User: This site on a DUF2793 domain-containing protein from Methylobacterium poses a mixed chemical problem: nonpolar side chains on strands, flanked by loops where charged and oily residues mingle. How should a helical minibinder cover it?

Target: MARQPRQLAGLGASDLQTAAAIKAYVGPAREVIADGQTLRVHDGTTPGGIPLATRKIPTQSRNPTSADIAQGEWTVWTNSATGTTSVWANLAGTLVDMLNKPEF

Starting binder: SSEAEAIIKILMPVFRELADWVGENHPLIIELRRLLREFIEARRNGESKEELEELFKKVRDKFREVLDYIVKQQNQ

A model of the two together, with the target as the first chain:
Amino acid sequence: MARQPRQLAGLGASDLQTAAAIKAYVGPAREVIADGQTLRVHDGTTPGGIPLATRKIPTQSRNPTSADIAQGEWTVWTNSATGTTSVWANLAGTLVDMLNKPEF
Amino acid sequence: SSEAEAIIKILMPVFRELADWVGENHPLIIELRRLLREFIEARRNGESKEELEELFKKVRDKFREVLDYIVKQQNQ
């Protein structure tokens, strides 16, 4: 059967009921699978597809360093070792947790 | 002061990103915008260090509420 264009679709039937199944799935190009509130578009080769809602909070078991944040920039960051999510900035080479307030 | 100015320079773009992420009409975003506006006005009006610190505590706490909301959304 010739391949048909697909409309935007939700999660396929019972085959993709877990996060593990969704992440392992390699779908045909242009197939869209819902993963909770995230849509994923497939390219025929990438397990789990490519998220259309792409923003995730960077998460490491440590605080960020100057390798993670360029001077003058900021990021939201989760330290999974402490369970803390905050806003970090690289202010003139110094890493600052903006929500643990520098002095006024 | 320069410290309050640095905080505003960083947290305003952060706020804009979070508002885009969560939705501008979400109650947490509406309240965070209000508190940020109050903090900026207090700095502009030259209010005391103690007043700026009290307002910043409210801003900080609301920022954390927004971040916690996003983290919960990511884990569902």

Advisor: Each round tests binder mutations against the reference, the best design so far. Structures and outcomes alike are computed, with no assay behind them.

User: Round one puts alanine in place of Val14, which touches target Trp74 and Val87, and glycine in place of Glu53, which touches target Phe104. Weaker or stronger?

Advisor: Stronger, the prediction says, and this becomes the reference. Ala14 keeps both contacts, Gly53 only grazes Phe104, and binder Leu11 and Phe63 now reach target Val87. Smaller side chains may let the helices settle closer, though neither mutation is tested alone.

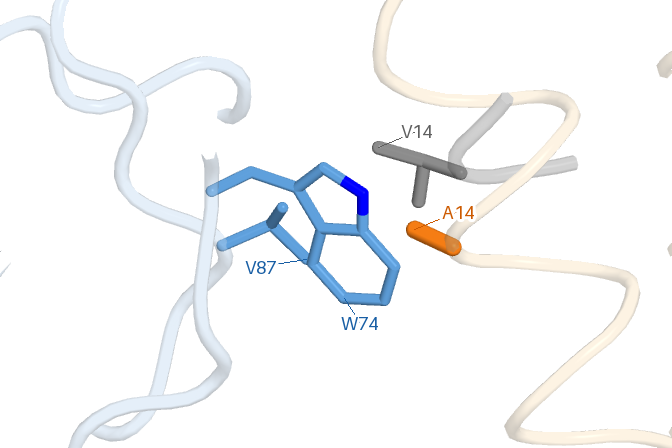
Alanine in place of Val14 beside target Trp74 and Val87, with the old side chain gray, the new orange and target residues blue. Each close-up shows one of several predicted models, with close polar atoms joined by dashes; a bond that most other predictions lack is treated as absent in the text.

User: Classify isoleucine in place of Trp21, which lies against target Arg55, Lys56 and Ile57, with glutamate in place of Leu67, which meets target Val76, Thr85 and Ser86.

Advisor: Predicted binding is greatly decreased. No reliable arrangement emerges, so explanations are tentative: losing a broad ring or burying a charge against the strands could each be costly.

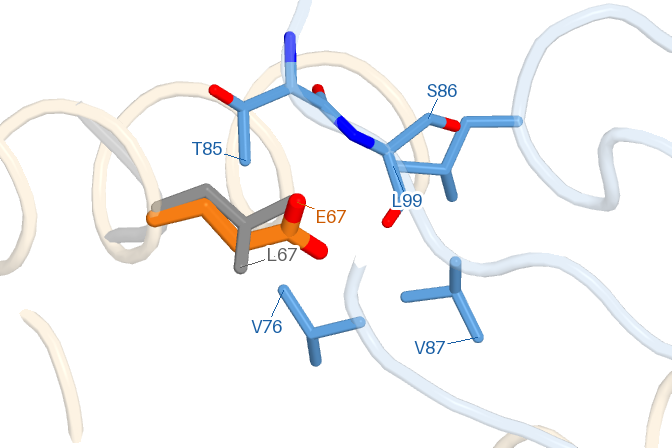
Glutamate in place of Leu67, overlaid on the earlier pose, near target Val76, Thr85 and Ser86.

User: Is affinity gained or lost with alanine in place of Glu5, which has no steady contact, and glutamate in place of Pro13, which touches target Trp74?

Advisor: Neither; predicted affinity is about conserved, and the reference stays. Ala5 remains uninvolved, while Glu13 hydrogen-bonds to Trp74. Binder Ile10 and Leu11 lose some nonpolar contacts, perhaps offsetting that bond.

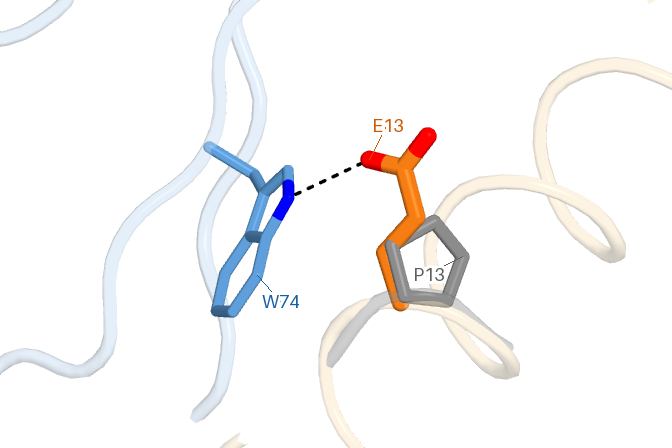
Glutamate in place of Pro13 beside target Trp74.

User: Binder Glu3 and Lys49 both touch target Phe104. Do alanine in place of Glu3 and phenylalanine in place of Lys49 make a weaker or stronger partner?

Advisor: Weaker, as modelled. Ala3 still touches Phe104, but Phe49 hardly does, and contacts with target Lys56 and Ile57 are lost elsewhere. The added ring apparently finds no useful stacking.

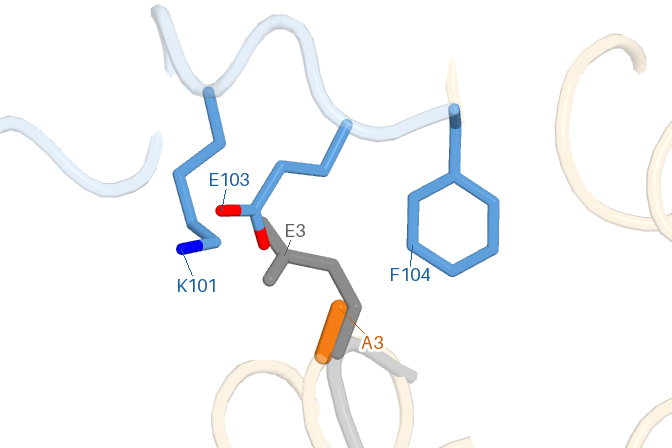
Alanine in place of Glu3 near target Lys101, Glu103 and Phe104.

User: How would you classify leucine in place of Phe63, which contacts target Val87 and Leu99, with glutamate in place of Gln76, which has no steady partner?

Advisor: Computed binding is decreased. Leu63 keeps both contacts and Glu76 makes none, but binder Leu11 loses Val87 and Leu99. The larger ring may help organize this hydrophobic cluster.

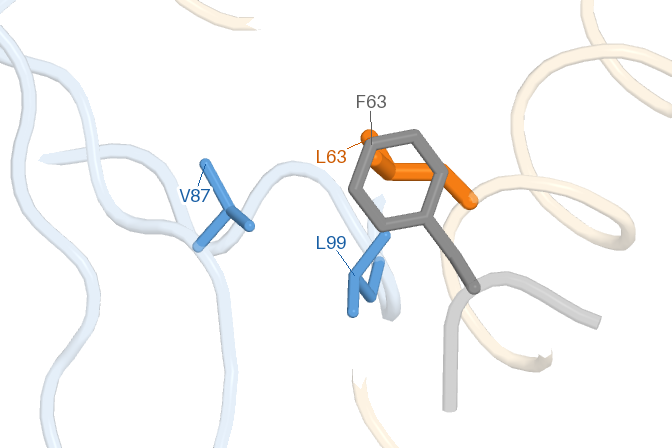
Leucine in place of Phe63 beside target Val87 and Leu99.

User: Next come tyrosine in place of Glu3, next to target Phe104, and phenylalanine in place of Trp21, against target Arg55 through Ile57. Is affinity gained or lost?

Advisor: It is predicted to be lost. Tyr3 adds contacts, including a hydrogen bond to the backbone of target Met98, but Phe21 shifts to target Ala53 and Thr54. Tryptophan's wider face probably covers the original loop better.

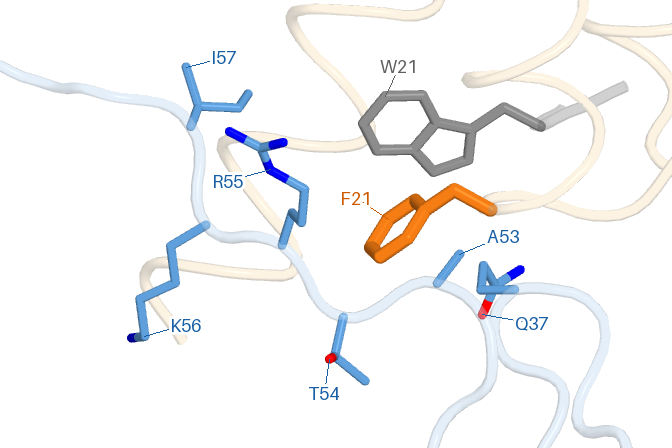
Phenylalanine in place of Trp21, with target Ala53 through Ile57.

User: Try phenylalanine in place of Ile7, which touches target Lys101 and Phe104, and arginine in place of Ile70, which touches target Ile57. Stronger or weaker?

Advisor: Weaker, it appears from the prediction. Both keep their partners and Phe7 adds target Met98, yet binder Ile10, Trp21 and Leu52 each lose a contact. The extra bulk may displace neighboring packing.

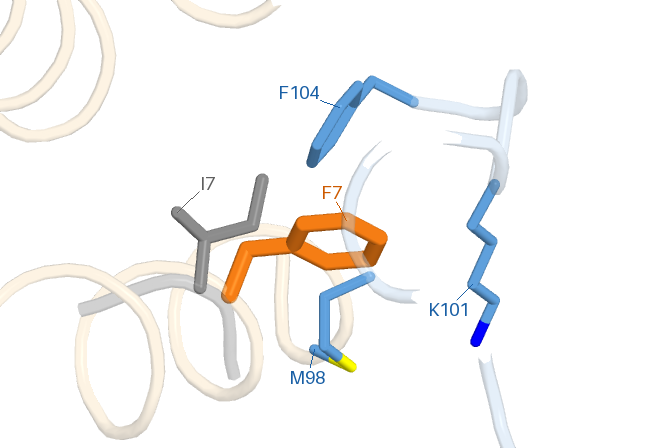
Phenylalanine in place of Ile7 among target Met98, Lys101 and Phe104.

User: Classify leucine in place of Glu3, which contacts target Phe104, with methionine in place of Gln73, which lacks a steady contact.

Advisor: Modelled binding is decreased. Leu3 moves to target Pro102 and Glu103, while Met73 finds no partner. The contacts offer no clear explanation.

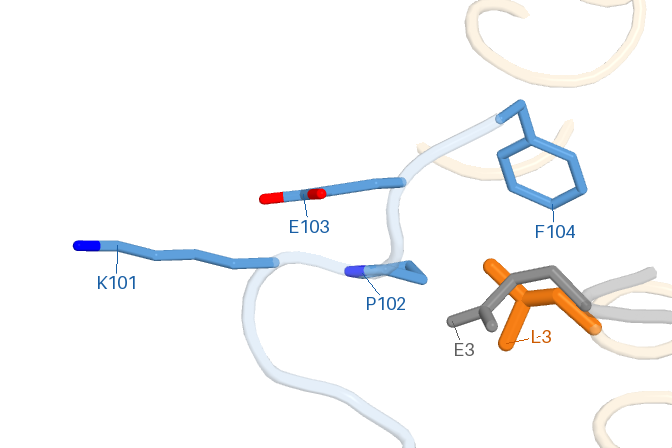
Leucine in place of Glu3 near target Lys101 through Phe104.

User: What happens to affinity with valine in place of Ile7, against target Lys101 and Phe104, and aspartate in place of Lys57, which has no steady partner?

Advisor: A large gain is predicted, making this the reference. Val7 keeps Phe104, Asp57 forms a salt bridge with Lys101, and binder Glu3 and Ala4 add contacts along the target's tail. Reversing the charge plausibly turns repulsion into attraction while valine leaves room, but their contributions cannot be separated.

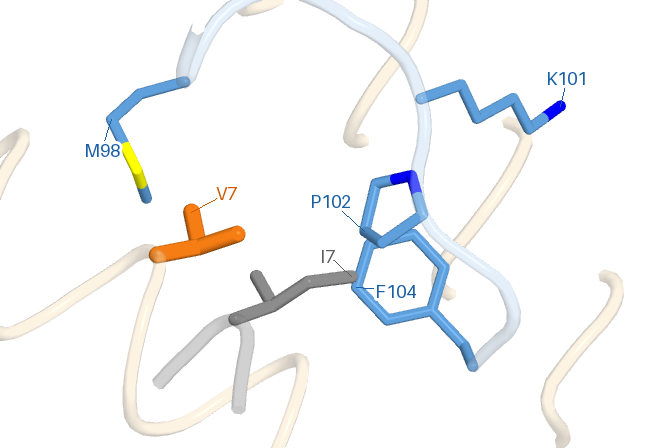
Valine in place of Ile7 near target Met98, Lys101, Pro102 and Phe104.

User: Now take glutamate in place of Pro13, on target Trp74, with tyrosine in place of Arg64, which grazes target Leu99 and Asn100. A weaker or stronger partner?

Advisor: Weaker, by prediction. Glu13 again hydrogen-bonds to Trp74 and Tyr64 rests on Leu99, but binder Glu3 and Val7 lose their hold on the target's tail. Glu13 was tolerated earlier, which casts suspicion on the tyrosine, though the reference has since changed.

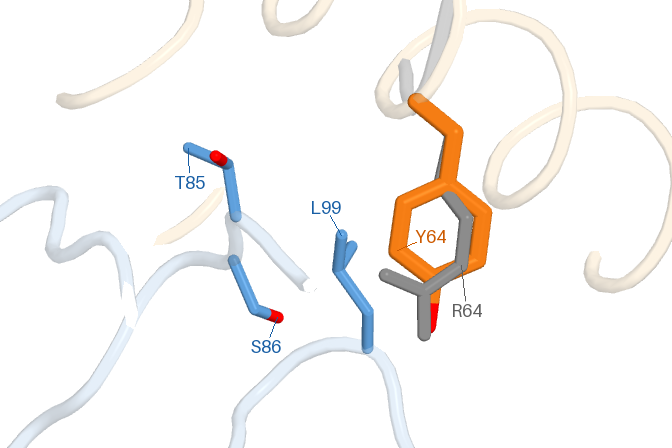
Tyrosine in place of Arg64, with the old binder overlaid on the new pose, near target Thr85, Ser86 and Leu99.

User: Classify threonine in place of Trp21, which covers target Arg55 through Ile57, with valine in place of Phe63, which meets target Val87 and Leu99.

Advisor: Predicted binding is sharply decreased. Thr21 merely brushes target Pro51, and Val63 keeps only Leu99. These short side chains probably cannot span the gaps the rings filled.

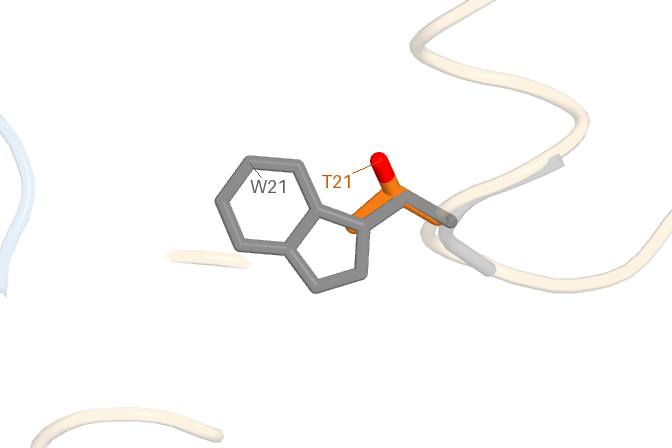
Threonine in place of Trp21, with the old binder overlaid on the new pose and no target residue near enough to draw.

User: Binder Phe56 touches target Leu99 through Pro102, plus Phe104. Is affinity gained or lost with tryptophan in place of Phe56 and tyrosine in place of Phe63, against target Val87 and Leu99?

Advisor: The variant is expected to lose affinity. Tyr63 keeps both partners, but Trp56 retains only Leu99, and binder Asp57 stops packing against target Lys101. The tail seems to fit a phenyl ring better than a larger indole.

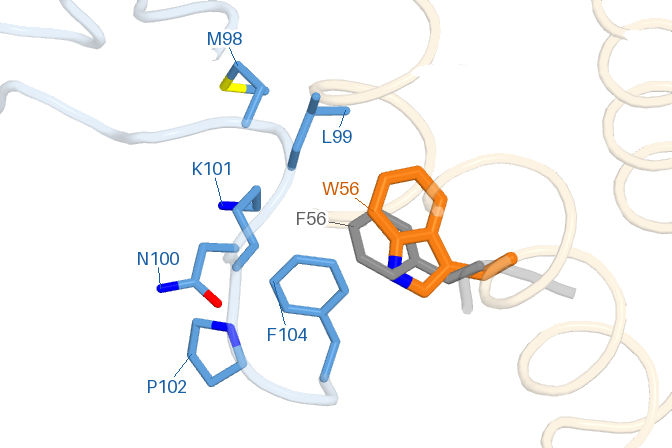
Tryptophan in place of Phe56 beside target Met98 through Pro102 and Phe104.

User: Consider glutamate in place of Ser1, which skims target Phe104, and valine in place of Leu18, which skims target Val76. Stronger or weaker?

Advisor: Much weaker, as computed. Neither new residue makes a steady contact, and packing on target Lys101 and Pro102 slips. That hardly explains so large a drop; valine, a poorer helix former, might disturb the binder itself.

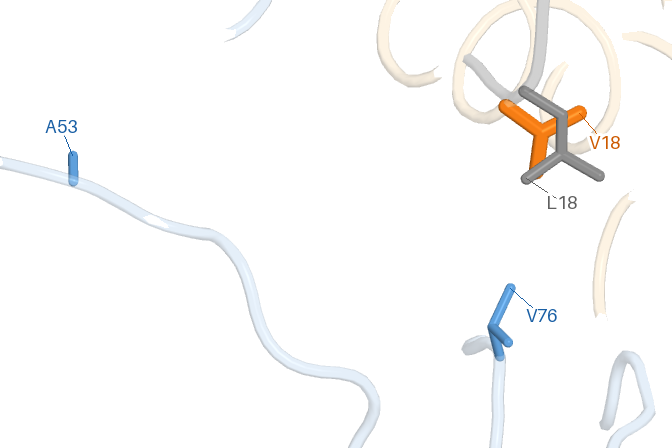
Valine in place of Leu18 near target Ala53 and Val76.

User: Classify leucine in place of Ala4 with tryptophan in place of Phe39, where both original residues touch target Phe104.

Advisor: Modelled binding is greatly decreased. Trp39 still meets Phe104, but Leu4 does not, and binder Glu3 loses target Pro102 and Glu103. The space around the target's terminal ring may be too tight for this added bulk.

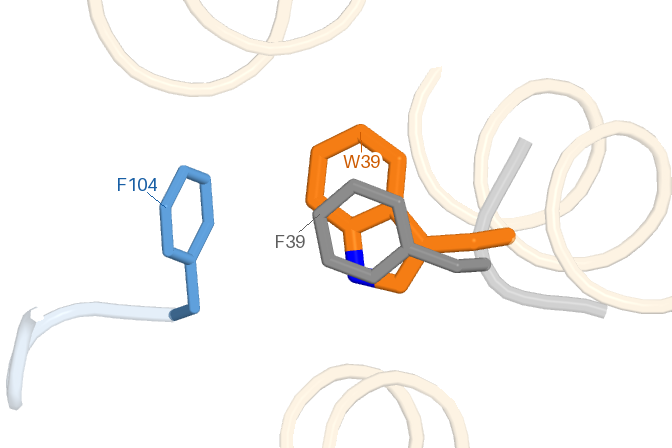
Tryptophan in place of Phe39 beside target Phe104.

User: Does affinity rise or fall with arginine in place of Glu3, on target Pro102 and Glu103, and isoleucine in place of Phe56, against the target's tail from Leu99 onward?

Advisor: It is predicted to fall steeply. Arg3 moves to target Phe104, and Ile56 has no steady contact. Binder Arg60 gains hydrogen bonds to the target backbone and binder Asp61 pairs with target Lys101, but these apparently cannot replace the ring's packing.

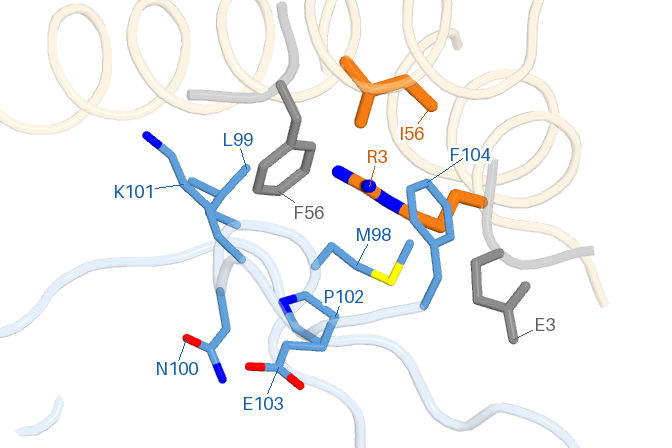
Isoleucine in place of Phe56 and arginine in place of Glu3, along target Met98 through Phe104.

User: Take leucine in place of Ile10, which touches target Trp74, Ala89, Leu91 and Met98, with glutamate in place of Phe56, against the target's tail. Weaker or stronger?

Advisor: Far weaker, the prediction suggests, with no dependable placement of the binder. A charge where the ring sat is a plausible cause, although leucine's different branching could also matter.

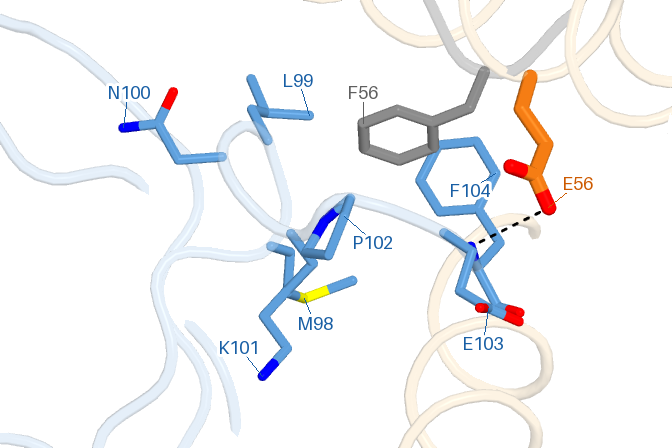
Glutamate in place of Phe56 near target Met98 through Phe104.

User: Classify asparagine in place of Phe56, on that same tail, with glutamine in place of Arg60, which touches target Leu99.

Advisor: Computed binding is strongly decreased. Asn56 touches only target Phe104. Gln60 keeps Leu99 and hydrogen-bonds to the backbone of target Met98, but packing along the tail thins. Again, polar contacts seem a poor substitute for the phenyl ring.

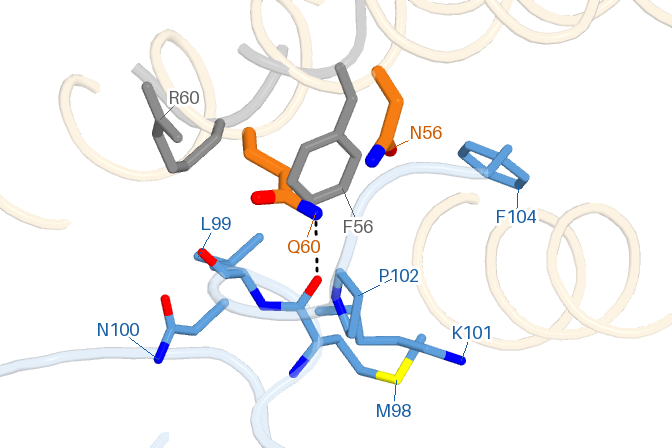
Asparagine in place of Phe56 and glutamine in place of Arg60, near target Met98 through Pro102 and Phe104.

User: Which design comes out best, and what does this target want?

Advisor: The round nine design is predicted to bind far better than the start, with a confidently modelled interface. It carries Val7, Ala14, Gly53 and Asp57.

Final binder: SSEAEAVIKILMPAFRELADWVGENHPLIIELRRLLREFIEARRNGESKEELGELFDKVRDKFREVLDYIVKQQNQ

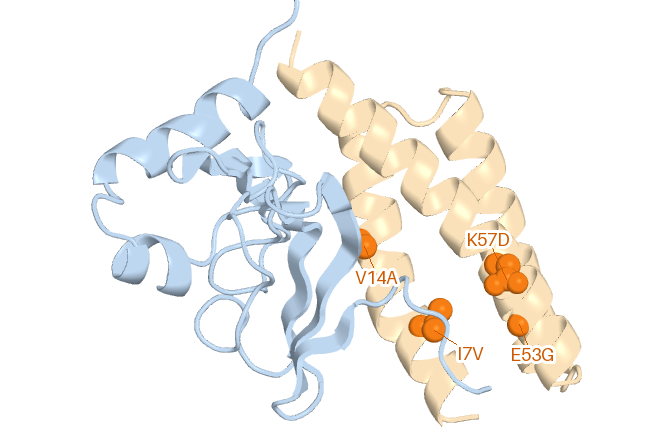
The final complex, with the target pale blue, the binder pale orange and side chains that differ from the start as orange spheres.

The predictions favor binder Phe56 against the target's tail, Trp21 across target Arg55 through Ile57, and Phe63 on target Val87 and Leu99. Every variant replacing one of these rings fares worse, though always alongside another mutation. Nonpolar binder Ile10, Leu11 and Leu67 cover the neighboring strands.

They also favor compact binder residues at 4, 7 and 14, and an acidic side chain at 57 facing target Lys101. They disfavor crowding target Phe104, putting charge at binder positions 56 or 67, and trading close nonpolar packing for extra hydrogen bonds.